The target is holo-[acyl-carrier-protein] synthase from Eubacteriales, an enzyme that attaches a phosphopantetheine arm to acyl carrier protein.

The target sequence, possibly one domain of the full protein, is: MIRGIGIDVLSVDRIARSMENPRFLSRMFTEGEQTKIMRGGPSTAAGIFAAKEAVVKALGTGFDGIAFHDVEVVWSVKGQPEARLTGGAAARLSAVEADRVHLSISHDGGRAVAIAVLEGE

The starting design, a helical minibinder of 77 residues, is: MMTPEELKDAFLELGRQARRTGSVDKEFTRRLLEEVANLPEEYSPEAFRLLVKLDNVASGSAAEYGEAIAAYGEKLV

The predicted pose of the binder on its target:
Amino acid sequence: MIRGIGIDVLSVDRIARSMENPRFLSRMFTEGEQTKIMRGGPSTAAGIFAAKEAVVKALGTGFDGIAFHDVEVVWSVKGQPEARLTGGAAARLSAVEADRVHLSISHDGGRAVAIAVLEGE
Amino acid sequence: MMTPEELKDAFLELGRQARRTGSVDKEFTRRLLEEVANLPEEYSPEAFRLLVKLDNVASGSAAEYGEAIAAYGEKLV
């Protein structure tokens, strides 16, 4: 059963400008995400940012009670993006009776789009 | 470098702009991003996130962030 859905859209160029601040990466992203961003550049950063926003929108609370690092985007060996939830995000996932988060990230026209779907029994 | 009080006033002003007009001064928003690097670490992730969202919203779409920006500003001491 779908327990929530969220979508977010971001400009890659504006994320690139935010990355000019050397603290942006370290304060917004986990070490694993930073490693991925170092390889993929601003496009990857925009996708991850949009994915975190989409997950939190799907949880229905925004970031109230959820730290930005409580949602981590990781990649499977097949290259599929996945969300790992901890802390307040994990608690909220349980509260909405979901046990899986599905992610899709796409890029077109200088924007990153992310969709998150929460699934439970 | 802005003081904590100046940062608070800036966040409250951005919140008012966003709620009143649906738009914010993007150049000021970008400059404020540079200033938040001086916030204590426990405050700065939310500040960066909100300012990134304001920098990314289309003209006329900033209003939904106005309360969050103002609420963050009220937390600064």
């Amino acid at each position: 059963m779908i327990r929530g859905i969220g979508i977010d859209v971001l400009s890659v160029d504006r994320i690139a400008r935010s990355m000019e601040n050397p603290r942006f990466l370290s304060r917004m992203f986990t070490e694993g995400e930073q490693t991925k961003i170092m390889r993929g550049g601003p496009s990857t950063a925009a996708g991850i940012f949009a994915a975190k926003e989409a997950v939190v929108k799907a949880l229905g609370t925004g970031f109230d009670g959820i730290a930005f690092h409580d949602v981590e985007v990781v990649w499977s060996v097949k290259g599929q993006p996945e969300a790992r939830l901890t802390g307040g995000a994990a608690a909220r996932l349980s509260a909405v009776e979901a046990d899986r988060v599905h992610l899709s990230i796409s890029h077109d026209g200088g924007r990153a789009v992310a969709i998150a779907v929460l699934e439970g029994e | 470098m802005m003081t904590p009080e100046e940062l608070k006033d800036a966040f409250l002003e951005l919140g008012r702009q966003a709620r009143r007009t649906g738009s914010v001064d993007k150049e000021f928003t970008r400059r404020l991003l540079e200033e938040v690097a001086n916030l204590p670490e426990e405050y700065s992730p939310e500040a960066f996130r909100l300012l990134v969202k304001l920098d990314n919203v289309a003209s006329g779409s900033a209003a939904e962030y106005g309360e969050a920006i103002a609420a963050y500003g009220e937390k600064l001491v």

The site on the target is a mostly helical surface containing Phe24, Met28, Phe49, Phe63 and Phe68. Around these hydrophobic residues lie Arg14, Arg17, Arg23, Arg27, Glu53 and a strand running from Asp8 to Ser11. The binder faces the site with its second and third helices and nearby loops.

All structures and binding effects here are computed, not measured. Every replacement is in the binder, and each design is compared with the parent, meaning the best design so far.

After Phe28Leu, Pro45Ile and Arg49Tyr, does binding to the target go down?

Prediction: No, it goes up. On the third helix, Pro45 only grazes the target's Arg27 and Met28, whereas Ile45 rests against both. The binder's Arg49 forms a salt bridge with target Glu53 and touches target Met28, Phe63 and Phe68. Tyr49 trades that bridge for a hydrogen bond and lies against target Phe49, Phe63 and Phe68, plausibly a good setting for an aromatic ring with a polar tip. Binder position 28 has no lasting contact before or after. The credit cannot be divided from this design alone, and all three replacements enter the parent.

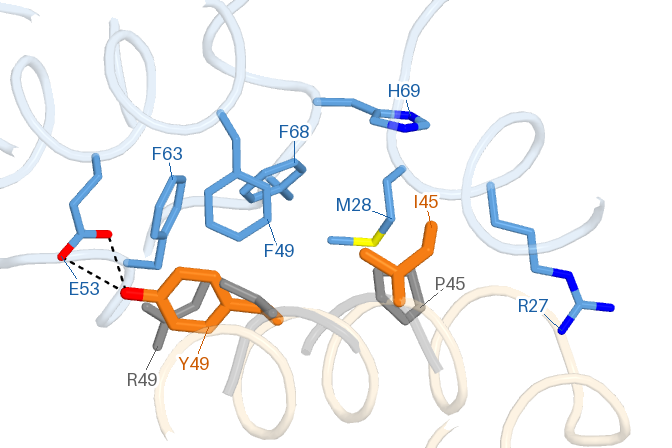
Arg49Tyr and Pro45Ile near target Arg27, Met28, Phe49, Glu53, Phe63 and Phe68, with old side chains in gray, new ones in orange and target residues in blue. The close-ups each come from a single predicted structure, whose polar contacts are dashed; the text counts only contacts that most of the models share.

Would Arg30Tyr, Val36Asp, Phe48Ile and Lys53Ser leave the binder binding any differently from the parent?

Prediction: Yes, far more weakly, and the model cannot place it reliably. In the parent's second helix, Arg30 sits near the like charge of target Arg17, and Val36 just brushes target Arg27. On the third helix, Phe48 lies against target Arg23, Phe24 and Met28, while Lys53 pairs with target Asp8. Removing both a ring and a salt bridge could be costly, but no single replacement can be blamed. The parent stays.

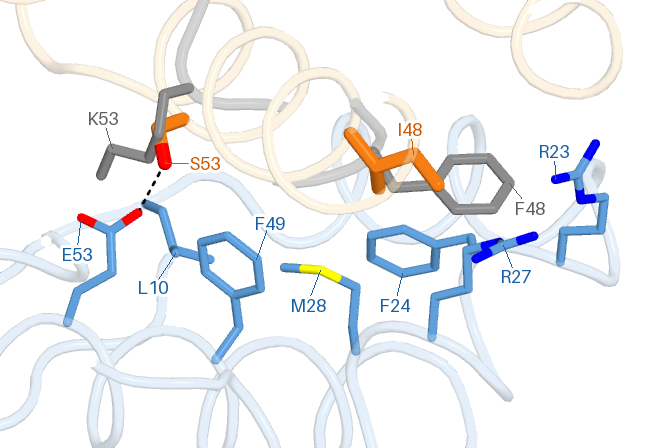
Phe48Ile and Lys53Ser near target Leu10, Arg23, Phe24, Arg27, Met28 and Glu53.

Does Phe48Arg weaken or strengthen the binder's grip?

Prediction: It weakens it greatly, leaving no trustworthy pose. The ring that rests on target Phe24 and Met28 gives way to a positive side chain beside target Arg23. Lost hydrophobic packing and charge repulsion are both likely causes. Phe48 is retained.

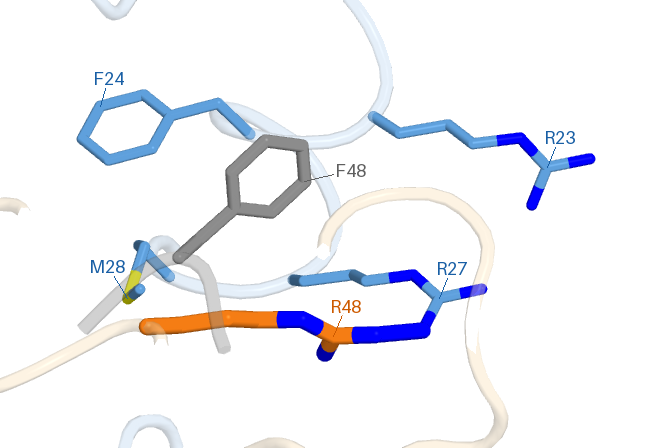
Phe48Arg with target Arg23, Phe24, Arg27 and Met28.

Is the interaction likely to be reinforced by Val52Tyr, Asp55Trp and Asn56Glu?

Prediction: No, it is severely undermined, and the binder finds no dependable position. In the parent, Val52 nestles against target Phe24 and Phe49, and Asp55 lies along target Arg14, with a backbone hydrogen bond to it. Just past the third helix, Asn56 touches target Leu10 and Arg14 and hydrogen-bonds to the backbone of target Ser11. Larger side chains may crowd this stretch, though their separate effects are unknown. None is kept.

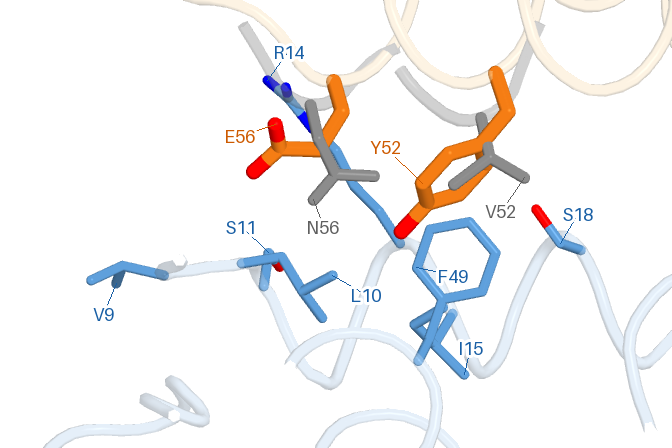
Val52Tyr and Asn56Glu near target Val9, Leu10, Ser11, Arg14, Ile15 and Phe49.

Do Leu12Glu, Ile45Pro, Tyr49Asp and Asn56Asp impair binding?

Prediction: Yes, badly, with no credible complex emerging. Leu12, on the first helix, has no regular contact with the target, but the other three positions do. Asp49 would remove the ring from among the target's phenylalanines and bring a negative charge toward target Glu53. Pro45 gives up the isoleucine's bulk, and Asp56 lacks the amide that lets asparagine donate hydrogen bonds. Any of these could contribute, and the parent is unchanged.

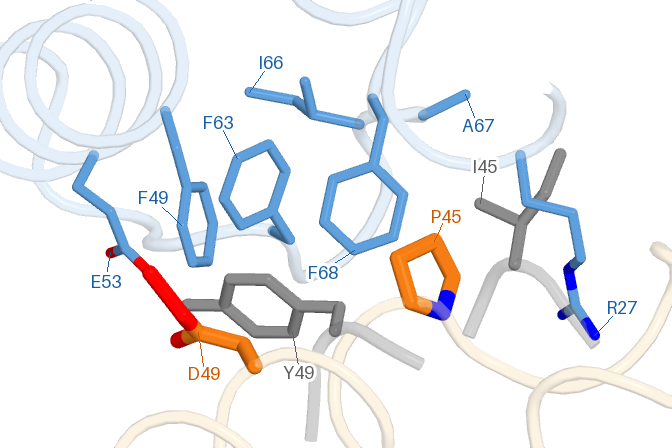
Tyr49Asp and Ile45Pro near target Arg27, Phe49, Glu53, Phe63 and Phe68.

Would passing over Phe48Val mean missing a better binder?

Prediction: No, binding declines steeply. Val48 still touches target Phe24 and Met28 but no longer reaches target Arg23. The binder's Ala37 also stops resting on that arginine, and its Ile45 loses target Met28, losses that a new backbone hydrogen bond from Val36 to target Arg27 does not offset. Since both arginine and valine fare poorly, position 48 seems to need size and shape as well as hydrophobicity. Phe48 stays.

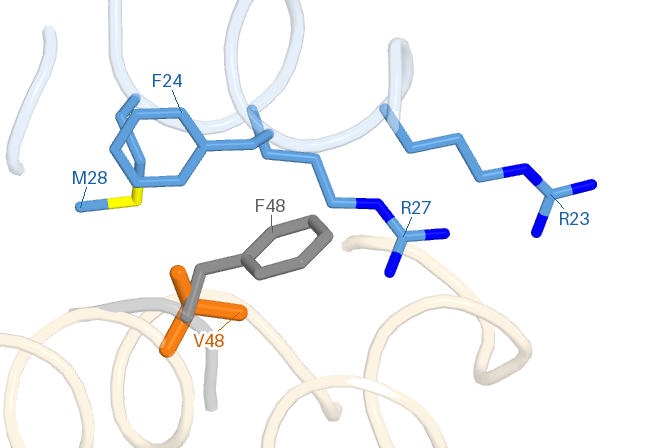
Phe48Val with target Arg23, Phe24, Arg27 and Met28.

After Ile45Pro alone, does binding go down?

Prediction: Yes, it goes down. Pro45 keeps contact with target Arg27 and picks up target Phe68, but lets go of target Met28. The backbone hydrogen bond between binder Ala37 and target Arg27 also disappears. This reversal isolates one of the first design's replacements and shows that isoleucine contributes, probably by filling the space better. Ile45 remains.

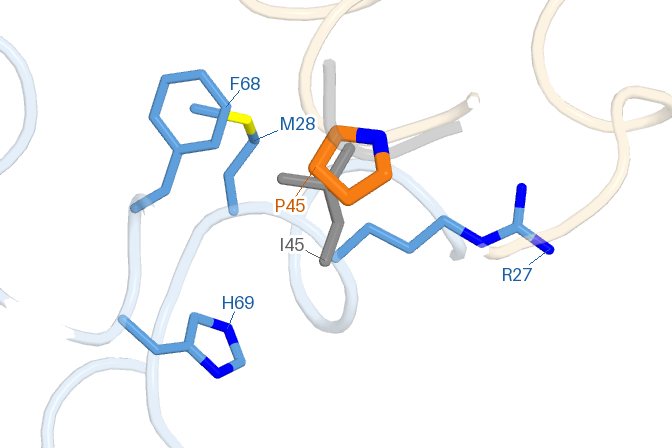
Ile45Pro with target Arg27, Met28, Phe68 and His69.

Would Leu33Asn leave the binder binding any differently?

Prediction: Yes, more strongly. Leu33, on the second helix, makes only glancing contact with target Ser18 and Asn21. Asn33 settles against Ser18, hydrogen-bonds to its backbone and makes a backbone hydrogen bond with Asn21. An amide seems to suit this polar rim better than a hydrocarbon does.

The rest of the interface adjusts too. Binder Phe48 reaches target Arg27 as binder Ser44 stops resting on it, binder Val52 meets target Ile15, and the backbone of binder Leu51 bonds to target Arg14. The binder's Lys26 and Arg30 are no longer close to target Arg14 and Arg17, respectively. This design becomes the parent.

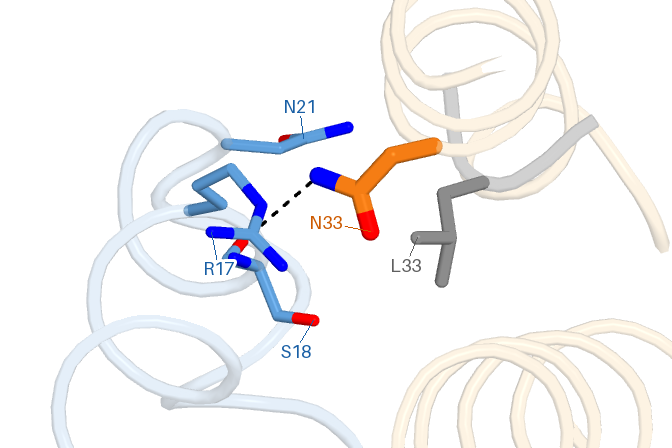
Leu33Asn with target Arg17, Ser18 and Asn21.

Does Lys53Arg weaken or strengthen the grip?

Prediction: Neither, the grip is essentially unchanged. In this parent, Lys53 forms salt bridges with target Asp8 and Glu53. Arg53 keeps the bridge to Asp8 and simply leans on Glu53, and both side chains lie near the positive target Lys57. Elsewhere, binder Ile45 gains target Phe68 while binder Leu51 loses its bond to target Arg14. Either positive residue appears to serve, and the parent keeps lysine.

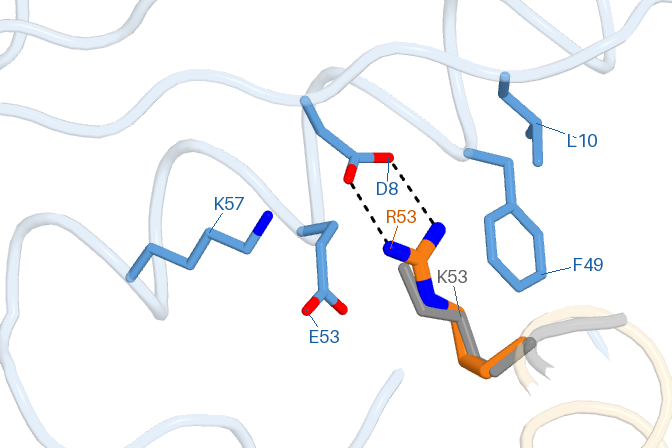
Lys53Arg with target Asp8, Leu10, Phe49, Glu53 and Lys57.

Is the interaction likely to be reinforced by Leu51Asp?

Prediction: No, it is heavily undermined, and no reliable pose remains. Leu51 bonds to target Arg14 through its backbone, which aspartate could also do, so the contacts do not explain the drop. Perhaps leucine supports the third helix or the binder's core, and a nearby opposite charge cannot repay its loss. Leu51 is retained.

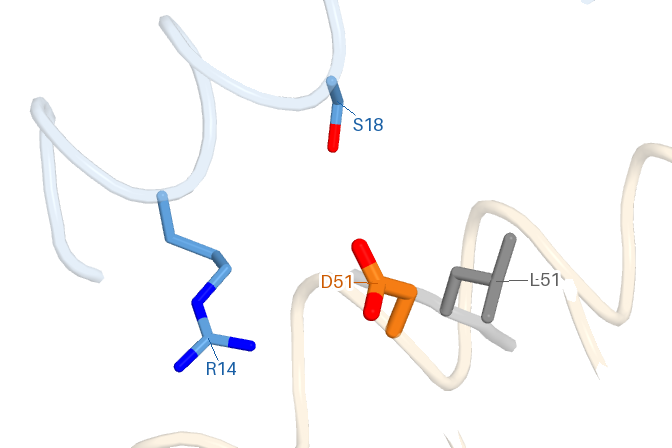
Leu51Asp with target Arg14 and Ser18.

Does Gly73Ala impair binding?

Prediction: No, binding is left intact. Position 73 is on the fourth helix, where neither residue keeps contact with the target. The salt bridge from binder Lys53 to target Glu53 lapses at no evident cost. With nothing gained, the replacement is left behind.

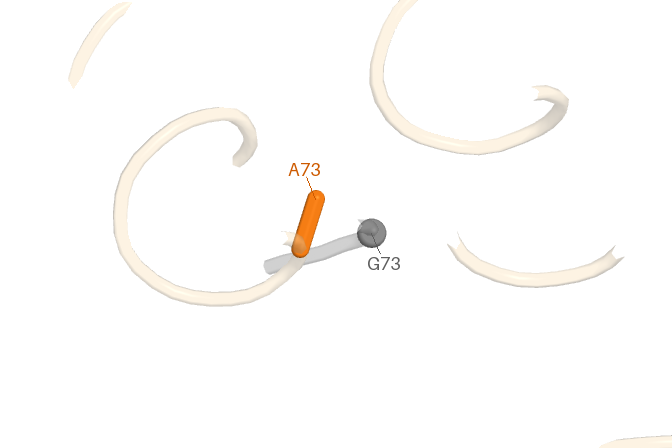
Gly73Ala, with no target residue near enough to draw.

Would passing over Ile69Thr mean missing a better binder?

Prediction: Yes, this design binds better. Neither Ile69 nor Thr69, also on the fourth helix, makes lasting contact with the target. The difference appears at Ala58, in the binder's loop after the third helix, which now lies against target Val9, Leu10 and Ser11. The smaller side chain may let that loop settle toward the strand, though the link is uncertain. Thr69 joins the parent.

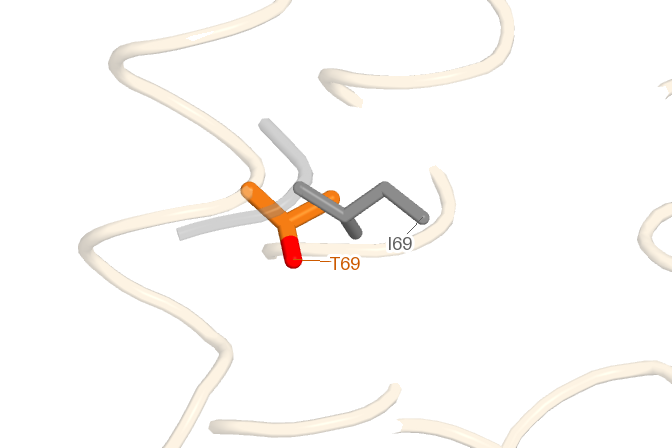
Ile69Thr, with no target residue near enough to draw.

After Ala63Asp, does binding go down?

Prediction: Yes, it goes down. This fourth-helix position has no steady hold on the target with either side chain. Yet binder Asn56 loses its hydrogen bonds to the backbone of target Val9 and Ser11, along with its contact with target Leu10. The new charge may disturb the neighboring loop and draw it off the strand. Ala63 stays.

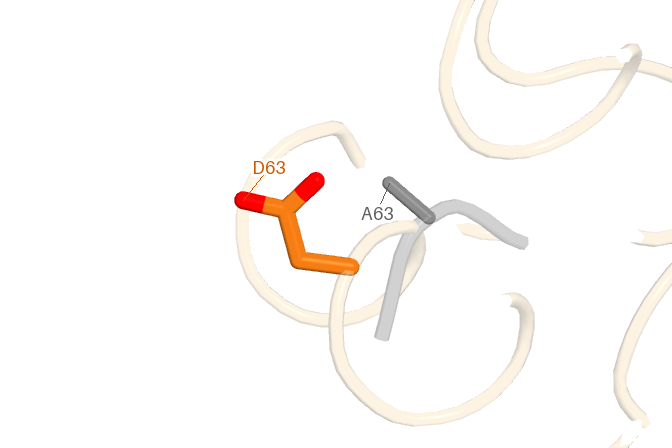
Ala63Asp, with no target residue near enough to draw.

Would Ile45Arg, Phe48Trp and Leu51Gln leave the binder binding any differently?

Prediction: Yes, far more weakly, with no convincing placement on the target. In the parent, Ile45 covers target Arg27, Met28 and Phe68, Phe48 covers target Arg23, Phe24, Arg27 and Met28, and Leu51 has its backbone bond to target Arg14. Arg45 could be repelled, tryptophan could be too large, and glutamine gives up leucine's hydrophobic character. These possibilities cannot be separated, and the parent stands.

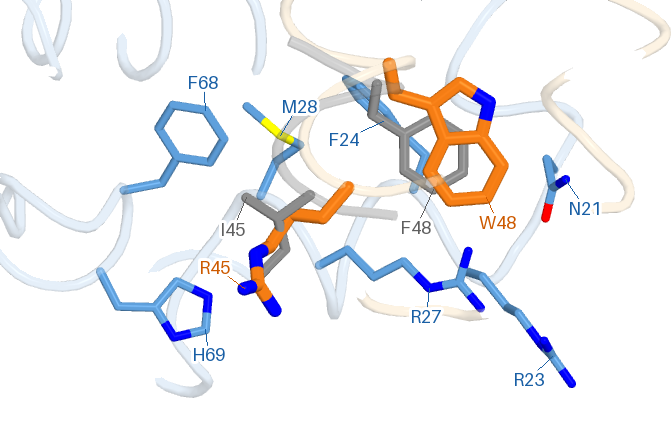
Phe48Trp and Ile45Arg near target Arg23, Phe24, Arg27, Met28 and Phe68.

Does Ile45Glu weaken or strengthen the grip?

Prediction: It weakens it. Glu45 stays against target Met28 and Phe68 and adds a hydrogen bond to the latter's backbone, but it loses target Arg27 instead of pairing with it. Binder Ala37 also loses its bond to Arg27, and binder Ala58 leaves target Val9. Taken with the proline result, this suggests that the position prefers a branched hydrophobic side chain spanning target Arg27 and Met28. Ile45 is kept.

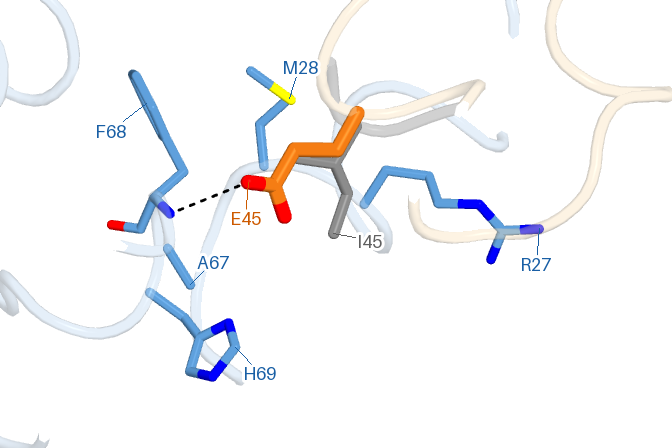
Ile45Glu with target Arg27, Met28, Ala67, Phe68 and His69.

Is the interaction likely to be reinforced by Pro4Leu, Ala37Gly, Lys53Arg and Ser61Gly?

Prediction: Yes, it is likely reinforced. Where Lys53 pairs only with target Asp8 in this parent, Arg53 bridges to target Glu53 as well. Gly37 gives up alanine's packing against target Arg23 but preserves the backbone hydrogen bonds to target Arg23 and Arg27. Binder Phe48 gains target Asn21, and binder Lys26 is no longer near target Arg17.

Position 4, on the first helix, and position 61, in a loop, make no regular target contact before or after. Lys53Arg alone is neutral in an earlier parent, so the gain cannot simply be assigned to it. All four replacements are carried forward.

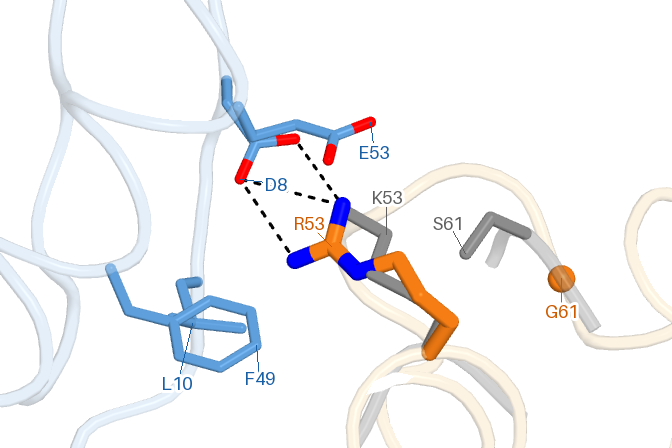
Lys53Arg and Ser61Gly, with target Asp8, Leu10, Phe49 and Glu53.

Does Glu5Arg impair binding?

Prediction: No, binding stays about level. The charge reversal falls on the first helix, where neither side chain holds the target. A hydrogen bond appears between binder Tyr65 and target Glu53 without a clear benefit, and the parent keeps Glu5.

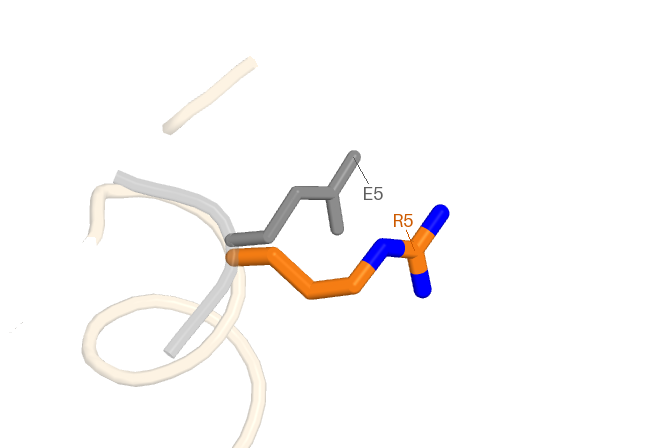
Glu5Arg, with no target residue near enough to draw.

The best design overall therefore carries Pro4Leu, Phe28Leu, Leu33Asn, Ala37Gly, Pro45Ile, Arg49Tyr, Lys53Arg, Ser61Gly and Ile69Thr. It is predicted to bind far better than the starting design, and its interface is modelled with confidence.

Its sequence is: MMTLEELKDAFLELGRQARRTGSVDKELTRRLNEEVGNLPEEYSIEAFYLLVRLDNVASGGAAEYGEATAAYGEKLV

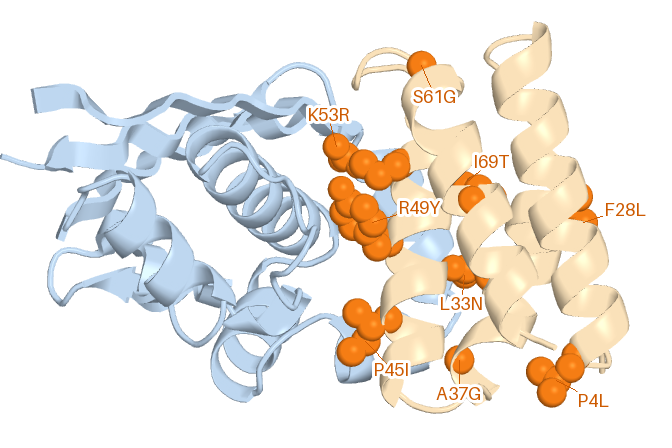
The whole final complex, with the target in pale blue, the binder in pale orange and side chains that differ from the start as orange spheres.

For this target, the predictions favor a hydrophobic face on the binder's third helix. Phenylalanine at position 48 covers target Phe24, Met28 and the flanking arginines, and isoleucine at 45 spans target Arg27, Met28 and Phe68. The best design also has a compact valine at 52 and a tyrosine at 49 that joins the target's aromatic cluster while bonding to target Glu53, though neither is tested alone.

Around that face, the predictions favor well-placed polar groups: asparagine at binder position 33 beside target Ser18 and Asn21, and lysine or arginine at 53 facing target Asp8. Binder Asp55 pairs with target Arg14 and Arg17, while the binder's backbone at 37 and 39 holds target Arg27. The loop bearing binder Asn56, Ala58 and Ser59 appears to do best lying close to the target's strand, which even the fourth helix can influence, with threonine favored at 69 and alanine at 63.

The predictions argue against valine or arginine at binder position 48, proline or glutamate at 45, and aspartate at 51 or 63. In particular, the target's many arginines are not reason enough to trade a hydrophobic side chain for an acidic one.